The target was endoribonuclease YbeY from Anaplasma.

Target sequence: MPVEVSTIDRKWYRIIRKPKATSQEIVLFALRELKVDRYNPIVSVVLAHDALLLELNHKYRNINKPTNVLSFNYEALSHNCCLGEIFLSIDRLTYESKTLGVEVHAHFTHMLIHGVLHILGYDHEVPEDAQEMQALEIDLLSKRSIENPYLIQE

Starting minibinder sequence: DIEYDLKKILMQVRVAIAYVLSDIAEIKKSGGSSSLASFFSEEELKTLLTLLERLFEAVQELIKKVQSQ

In silico complex, binder last:
Amino acid sequence: MPVEVSTIDRKWYRIIRKPKATSQEIVLFALRELKVDRYNPIVSVVLAHDALLLELNHKYRNINKPTNVLSFNYEALSHNCCLGEIFLSIDRLTYESKTLGVEVHAHFTHMLIHGVLHILGYDHEVPEDAQEMQALEIDLLSKRSIENPYLIQE
Amino acid sequence: DIEYDLKKILMQVRVAIAYVLSDIAEIKKSGGSSSLASFFSEEELKTLLTLLERLFEAVQELIKKVQSQ
Repeated sequence: MPVEVSTIDRKWYRIIRKPKATSQEIVLFALRELKVDRYNPIVSVVLAHDALLLELNHKYRNINKPTNVLSFNYEALSHNCCLGEIFLSIDRLTYESKTLGVEVHAHFTHMLIHGVLHILGYDHEVPEDAQEMQALEIDLLSKRSIENPYLIQE
Repeated sequence: DIEYDLKKILMQVRVAIAYVLSDIAEIKKSGGSSSLASFFSEEELKTLLTLLERLFEAVQELIKKVQSQ
């Protein structure tokens, strides 16, 4: 199976139903919709917490701030490639779900799709790239019956 | 496929690093109630972290060598 999921924080089992299987299903869905699943890419998902993501940001990126999703891309898309790793914070998930008024499963799905797009090489550093990435996120989320998350910011 | 297997190992080592980093962070906060903290000191965990990081780099180099063939 090309999507490996690890749970470092046990609280994930209280928040997401079957968090490993759910993560695998969402990532595989995104890869299939983006038509890259044929490459059999290796993807690692780590269901973690703020302390770990802060430490990884500091250690490997020299950045001292928390983040909800942290992604590492290893190589360009190719057959059996090591595409990358996606780290999620349960603390950011639960905090943002409450403060934005978004259902936790929907926010979790968005965070995973966001991470998949990052390891595929999408970014949001400039407005044009951010708009392209957001449009893909909206499209993928709509196929899972999840509302456009960028409308609720208002 | 040796390249594919090495890539899977690389990601497993990263997960092990993540587990060790998480436990070190937990020791610093509360005086150690994590599963690894019941068996190892913070210094032993830091030593393990260093070894795992060296292993990660070594596996990366093996992958590059295989890819260059």

All structures and outcomes here are computed predictions, not measurements, and real binding may differ.

## Mutant 1: K8R

The swap K8R, in the binder's first helix, ranked about level with the starting design, which remained the parent (the best design so far). Lysine had rested against the target's I42, while arginine formed a salt bridge with its E4, apparently an even trade.

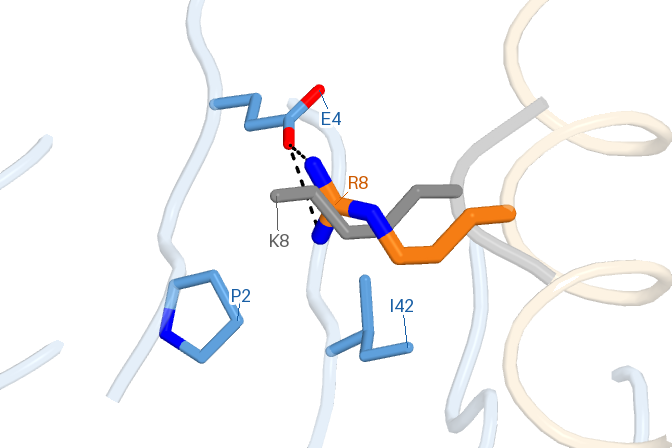
K8R near target P2, E4 and I42, with the old side chain gray, the new one orange and target residues blue. The close-ups each come from a single predicted structure, whose polar contacts are dashed; the description keeps to bonds found in a majority of the models.

## Mutant 2: E53D

In the second helix, E53D was computed to be roughly neutral and was not kept. The shorter aspartate preserved the salt bridge with the target's K59 but no longer packed against it.

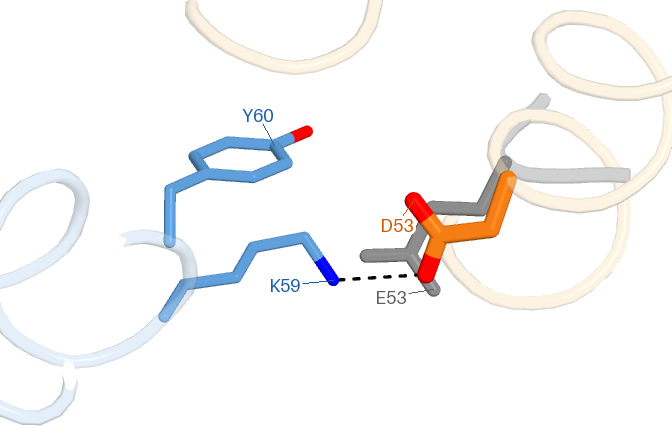
E53D beside target K59 and Y60.

## Mutant 3: R14I

The first-helix mutant R14I was expected to be a weaker binder. Arginine had lain against the target's E85 and paired with its charge, whereas isoleucine met the target's F72. That hydrophobic contact probably could not repay the lost salt bridge.

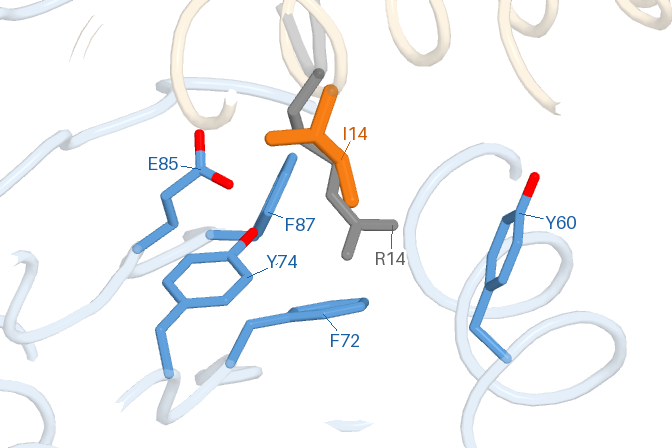
R14I among target Y60, F72, Y74, E85 and F87.

## Mutant 4: M11F

M11F scored below the parent. From the first helix, methionine had nestled among the target's I42, V43, S44, Y74, C82 and G84. Phenylalanine kept these neighbors and added E85, so lost contacts did not explain the result. A rigid ring may have fitted less comfortably than a flexible chain.

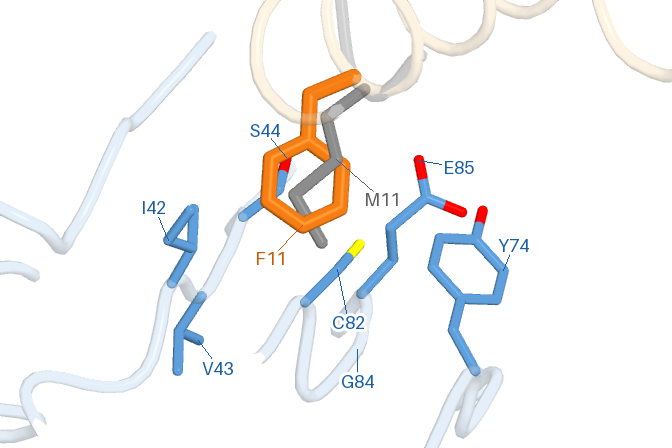
M11F among target I42, V43, S44, Y74, C82, G84 and E85.

## Mutant 5: D1T and A18Q

Together, D1T and A18Q ranked far lower. The binder's terminal D1 had made no lasting contact, while A18 had touched the target's L52. The mutant could not be placed reliably on the target. A larger polar group beside leucine was a plausible cause, though neither swap was tested alone.

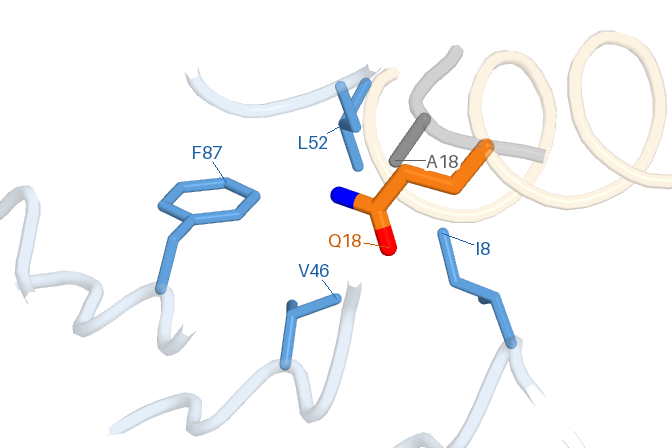
A18Q near target I8, V46, L52 and F87.

## Mutant 6: A18L and F56V

Pairing A18L with F56V was expected to hurt. Binder position 18 changed partners from the target's L52 to its F87. On the second helix, valine gave up phenylalanine's packing against target Y74 and only grazed Y60. The binder's L10 also lost Y74, and new hydrogen bonds near the binder's N-terminus apparently did not compensate.

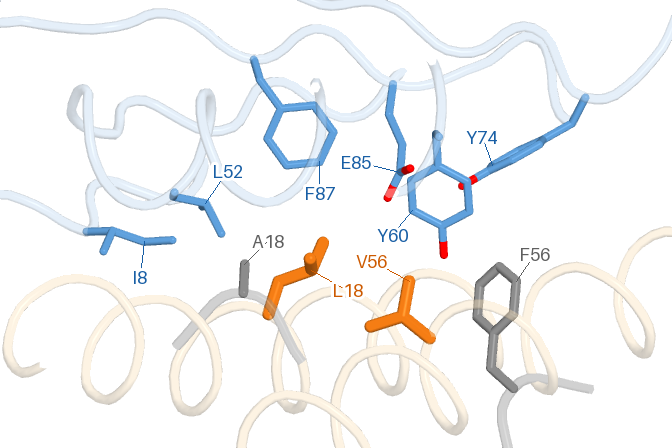
A18L and F56V with target I8, L52, Y60, Y74, E85 and F87.

## Mutant 7: S22Y and A25I

The mutant carrying S22Y and A25I was expected to be a stronger binder and became the parent. Serine had hydrogen-bonded to the target's H49. Tyrosine instead spread across its I8, D9 and H49, and the binder's E26 took up a hydrogen bond to the histidine. Isoleucine packed against target A51 and L52, where alanine had only brushed A51. Fuller coverage by the first helix probably outweighed some packing lost at binder M11 and A18, but the credit belonged to the pair.

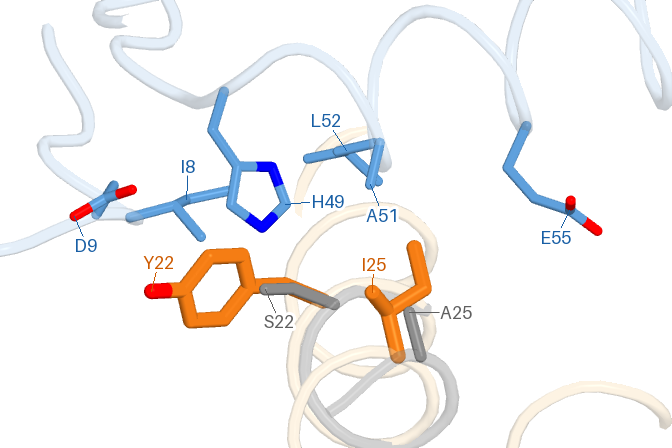
S22Y and A25I with target I8, D9, H49, A51, L52 and E55.

## Mutant 8: R14E, K29W and L49D

Combining R14E, K29W and L49D was computed to be highly unfavorable, and no dependable pose emerged. The binder's R14 had bridged to the target's E85 and lain against its F72 and F87, while binder K29 and L49 had hardly reached the target. Repulsion between the new glutamate and E85 was the likeliest cause, although it was not isolated.

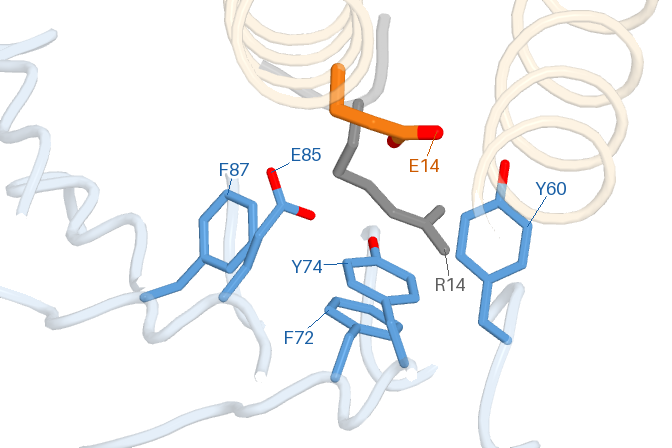
R14E among target Y60, F72, Y74, E85 and F87.

## Mutant 9: K29V

K29V scored about the same as the parent and was left behind. Lysine, late in the first helix, had only skimmed the target's H49 and A51, so little seemed lost when valine made no stable contact.

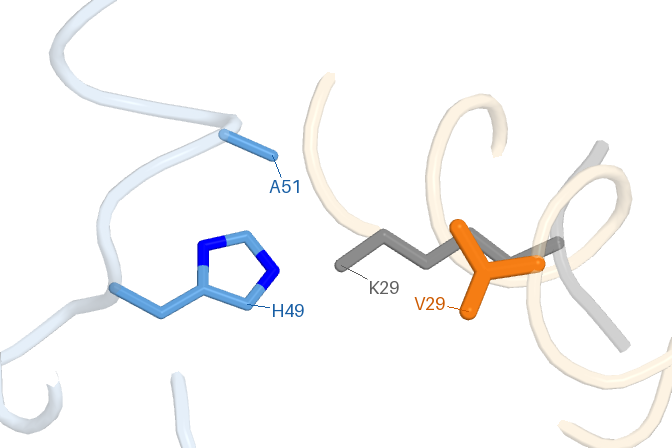
K29V near target H49 and A51.

## Mutant 10: M11Y and K29Q

With M11Y and K29Q, the design ranked lower. Tyrosine kept methionine's neighbors and hydrogen-bonded to the target backbone at I42, L83 and G84, while glutamine stayed peripheral. However, the binder's K7, K8 and L10 lost their packing against target E75, I42 and Y74, respectively. As with M11F, a ring may have been too bulky here, even with added hydrogen bonds.

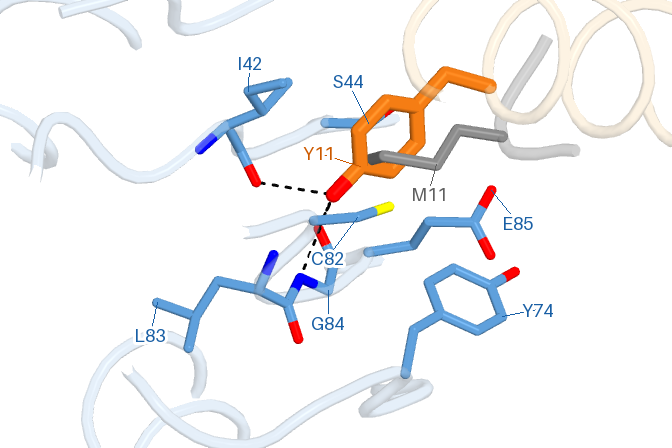
M11Y among target I42, S44, Y74, C82, L83, G84 and E85.

## Mutant 11: K8E

K8E was expected to hurt badly. Lysine had leaned on the target's I42, and with glutamate the binder's placement became uncertain. Since arginine here had reached the target's E4, repulsion between the two acids was a reasonable inference.

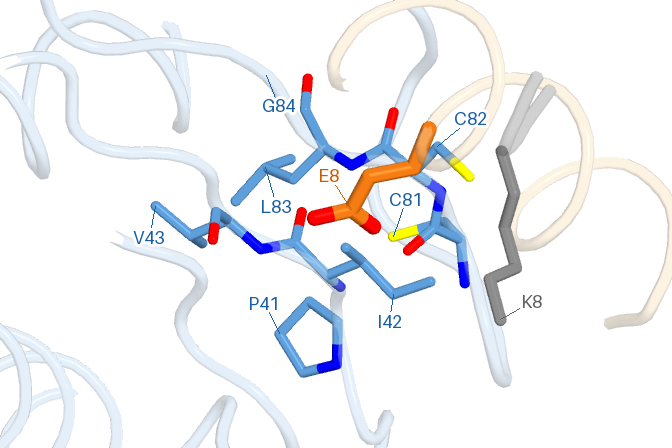
K8E laid onto the parent's pose, near target P41, I42, V43 and C81 through G84.

## Mutant 12: K8R and L21F

The double swap K8R and L21F scored far below the parent and gave no trustworthy pose. Binder K8 had contacted target I42, and binder L21 had fitted against L52, E55 and L56 on a target helix. Because K8R alone had been neutral in the starting design, crowding by phenylalanine was the main suspect.

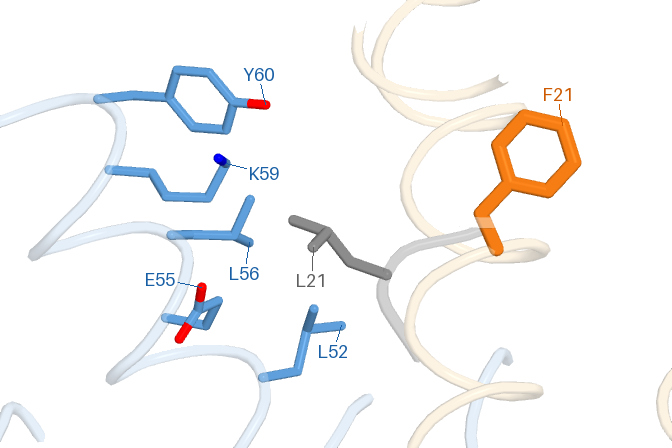
L21F laid onto the parent's pose, beside target L52, E55, L56, K59 and Y60.

## Mutant 13: Y4N

Y4N ranked higher and was carried forward. At the start of the first helix, tyrosine had packed against the target's I42 and N80, whereas asparagine hydrogen-bonded to the backbone of N80. A compact amide seemed to suit this target loop better than a large ring.

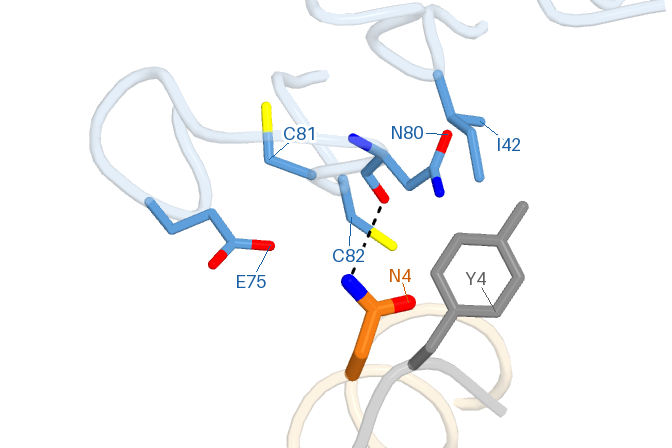
Y4N near target I42, E75, N80, C81 and C82.

## Mutant 14: Y19F, Y22S and E26L

The set Y19F, Y22S and E26L was computed to be unfavorable. Phenylalanine retained tyrosine's contacts with the target's S6 and I8. Serine regained its hydrogen bond to target H49 but surrendered the ring's broad packing, and leucine lost glutamate's bond to that histidine. The binder's I25 also slipped off target L52. These losses pointed toward positions 22 and 26 without separating them.

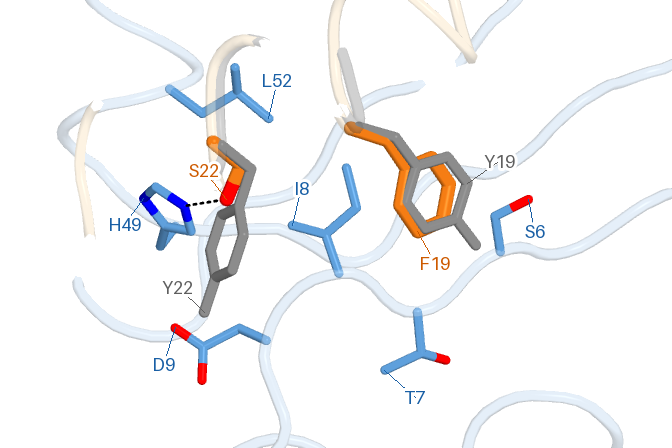
Y22S and Y19F with target S6, T7, I8, D9, H49 and L52.

## Mutant 15: K8R, I27K and L36E

K8R, I27K and L36E together were expected to help, and all three entered the parent. Arginine kept lysine's packing against the target's I42 and C82 and added a salt bridge to its E4. Nearby, binder N4 and K7 gained hydrogen bonds to the backbone of target C82 and Y74, respectively, though K7 lost its bridge to target E75.

Binder positions 27 and 36 had no stable target contact before or after, and charged side chains generally suit solvent-facing sites. K8R had been neutral earlier, so the gain could not be assigned to it alone.

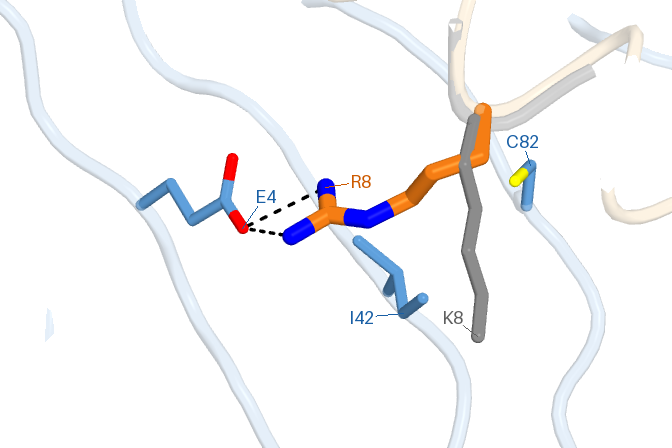
K8R with target E4, I42 and C82.

## Mutant 16: K29Q and Q60F

The mutant bearing K29Q and Q60F was expected to be a much weaker binder, and its pose was unresolved. Binder K29 had merely grazed target H49, and Q60, on the binder's second helix, had no consistent partner. The contacts did not explain the drop.

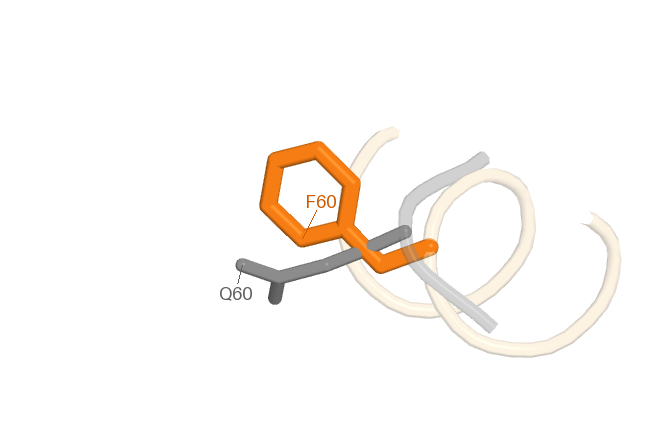
Q60F laid onto the parent's pose, with no target residue close enough to draw.

## Mutant 17: E53D

Tried on the current parent, E53D ranked far lower. Glutamate had both packed against and salt-bridged to the target's K59, and the aspartate mutant could not be positioned with confidence. The same swap had been neutral in the starting design, so tolerance for a shorter reach seemed to depend on the rest of the binder.

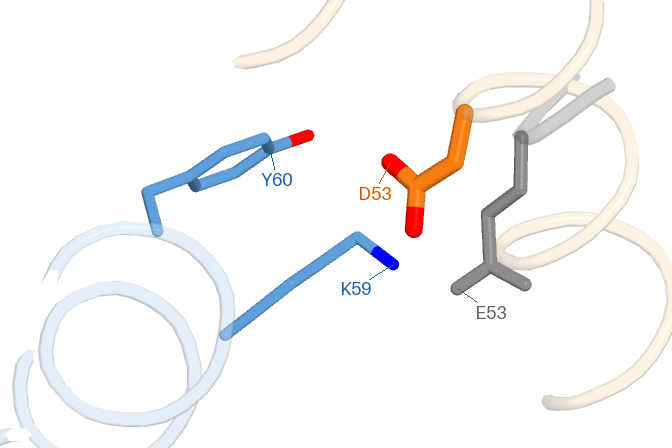
E53D laid onto the parent's pose, beside target K59 and Y60.

## Mutant 18: S33E

S33E was expected to make little difference and was not adopted. This binder loop position held no lasting contact with the target as either serine or glutamate.

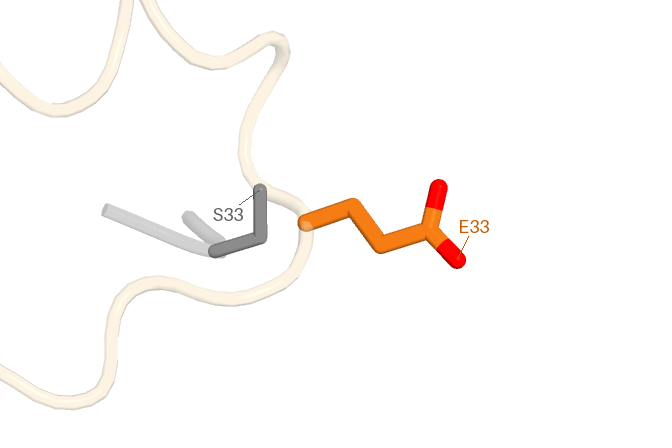
S33E with the parent laid onto the new pose and no target residue close enough to draw.

## Mutant 19: K29Q, T50S and L62A

The combination of K29Q, T50S and L62A scored below the parent. Binder position 29 went from brushing target H49 to brushing A51, and the two second-helix positions stayed out of steady contact. Even so, binder N4 and K7 lost their hydrogen bonds to the backbone of target C82 and Y74, while K7 recovered its bridge to E75. The smaller side chains may have altered how the binder's helices sat together.

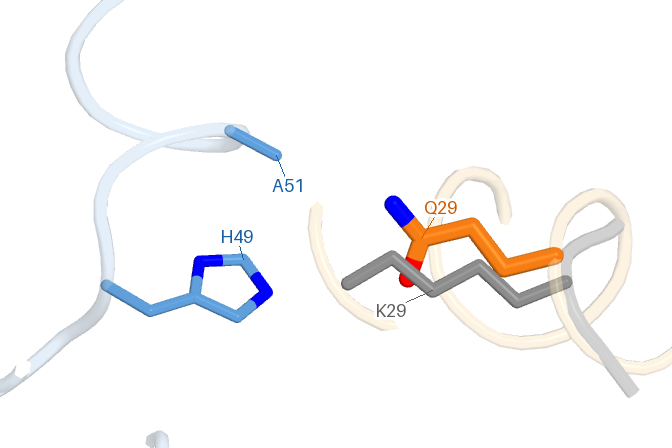
K29Q near target H49 and A51.

## The resulting design

Mutant 15 was the best overall, carrying Y4N, K8R, S22Y, A25I, I27K and L36E. It ranked far higher than the start, and its interface was predicted with confidence.

Final sequence: DIENDLKRILMQVRVAIAYVLYDIIEKKKSGGSSSEASFFSEEELKTLLTLLERLFEAVQELIKKVQSQ

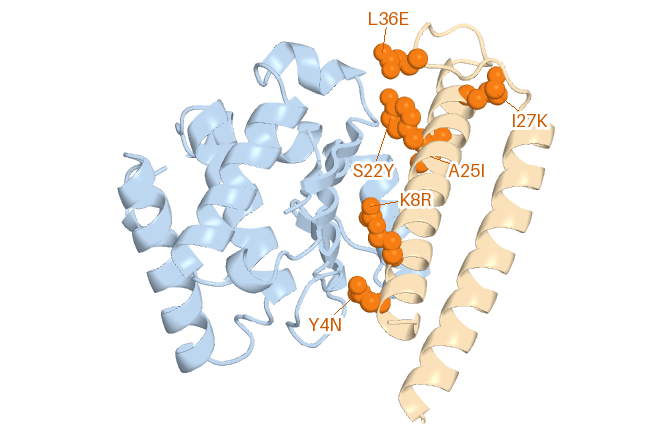
The final complex, with the target pale blue, the binder pale orange and side chains that differ from the start as orange spheres.

## What the target wanted

The predictions favored an interface carried mainly by the binder's first helix. Near its start, they preferred a small hydrogen-bonding residue at 4 for the target's N80 backbone, and flexible methionine at 11 among target S44, Y74 and C82. Positive side chains suited positions 8 and 14, facing target E4 and E85. Further along, the favored pattern was alanine at 18, leucine at 21, and tyrosine at 22 paired with isoleucine at 25, covering target I8, H49, A51 and L52, with binder E26 bonded to H49. The second helix contributed glutamate at 53 for target K59 and phenylalanine at 56 against target Y60.

The predictions argued against rings at binder position 11, an acid at 8, loss of arginine at 14 and, in the final design, a shorter acid at 53. Larger residues at 18 or 21 and a smaller one at 56 were also disfavored, though only in combination with other swaps. Even combinations at or beyond the edge of the interface sometimes ranked lower, so those positions could not be assumed free to change.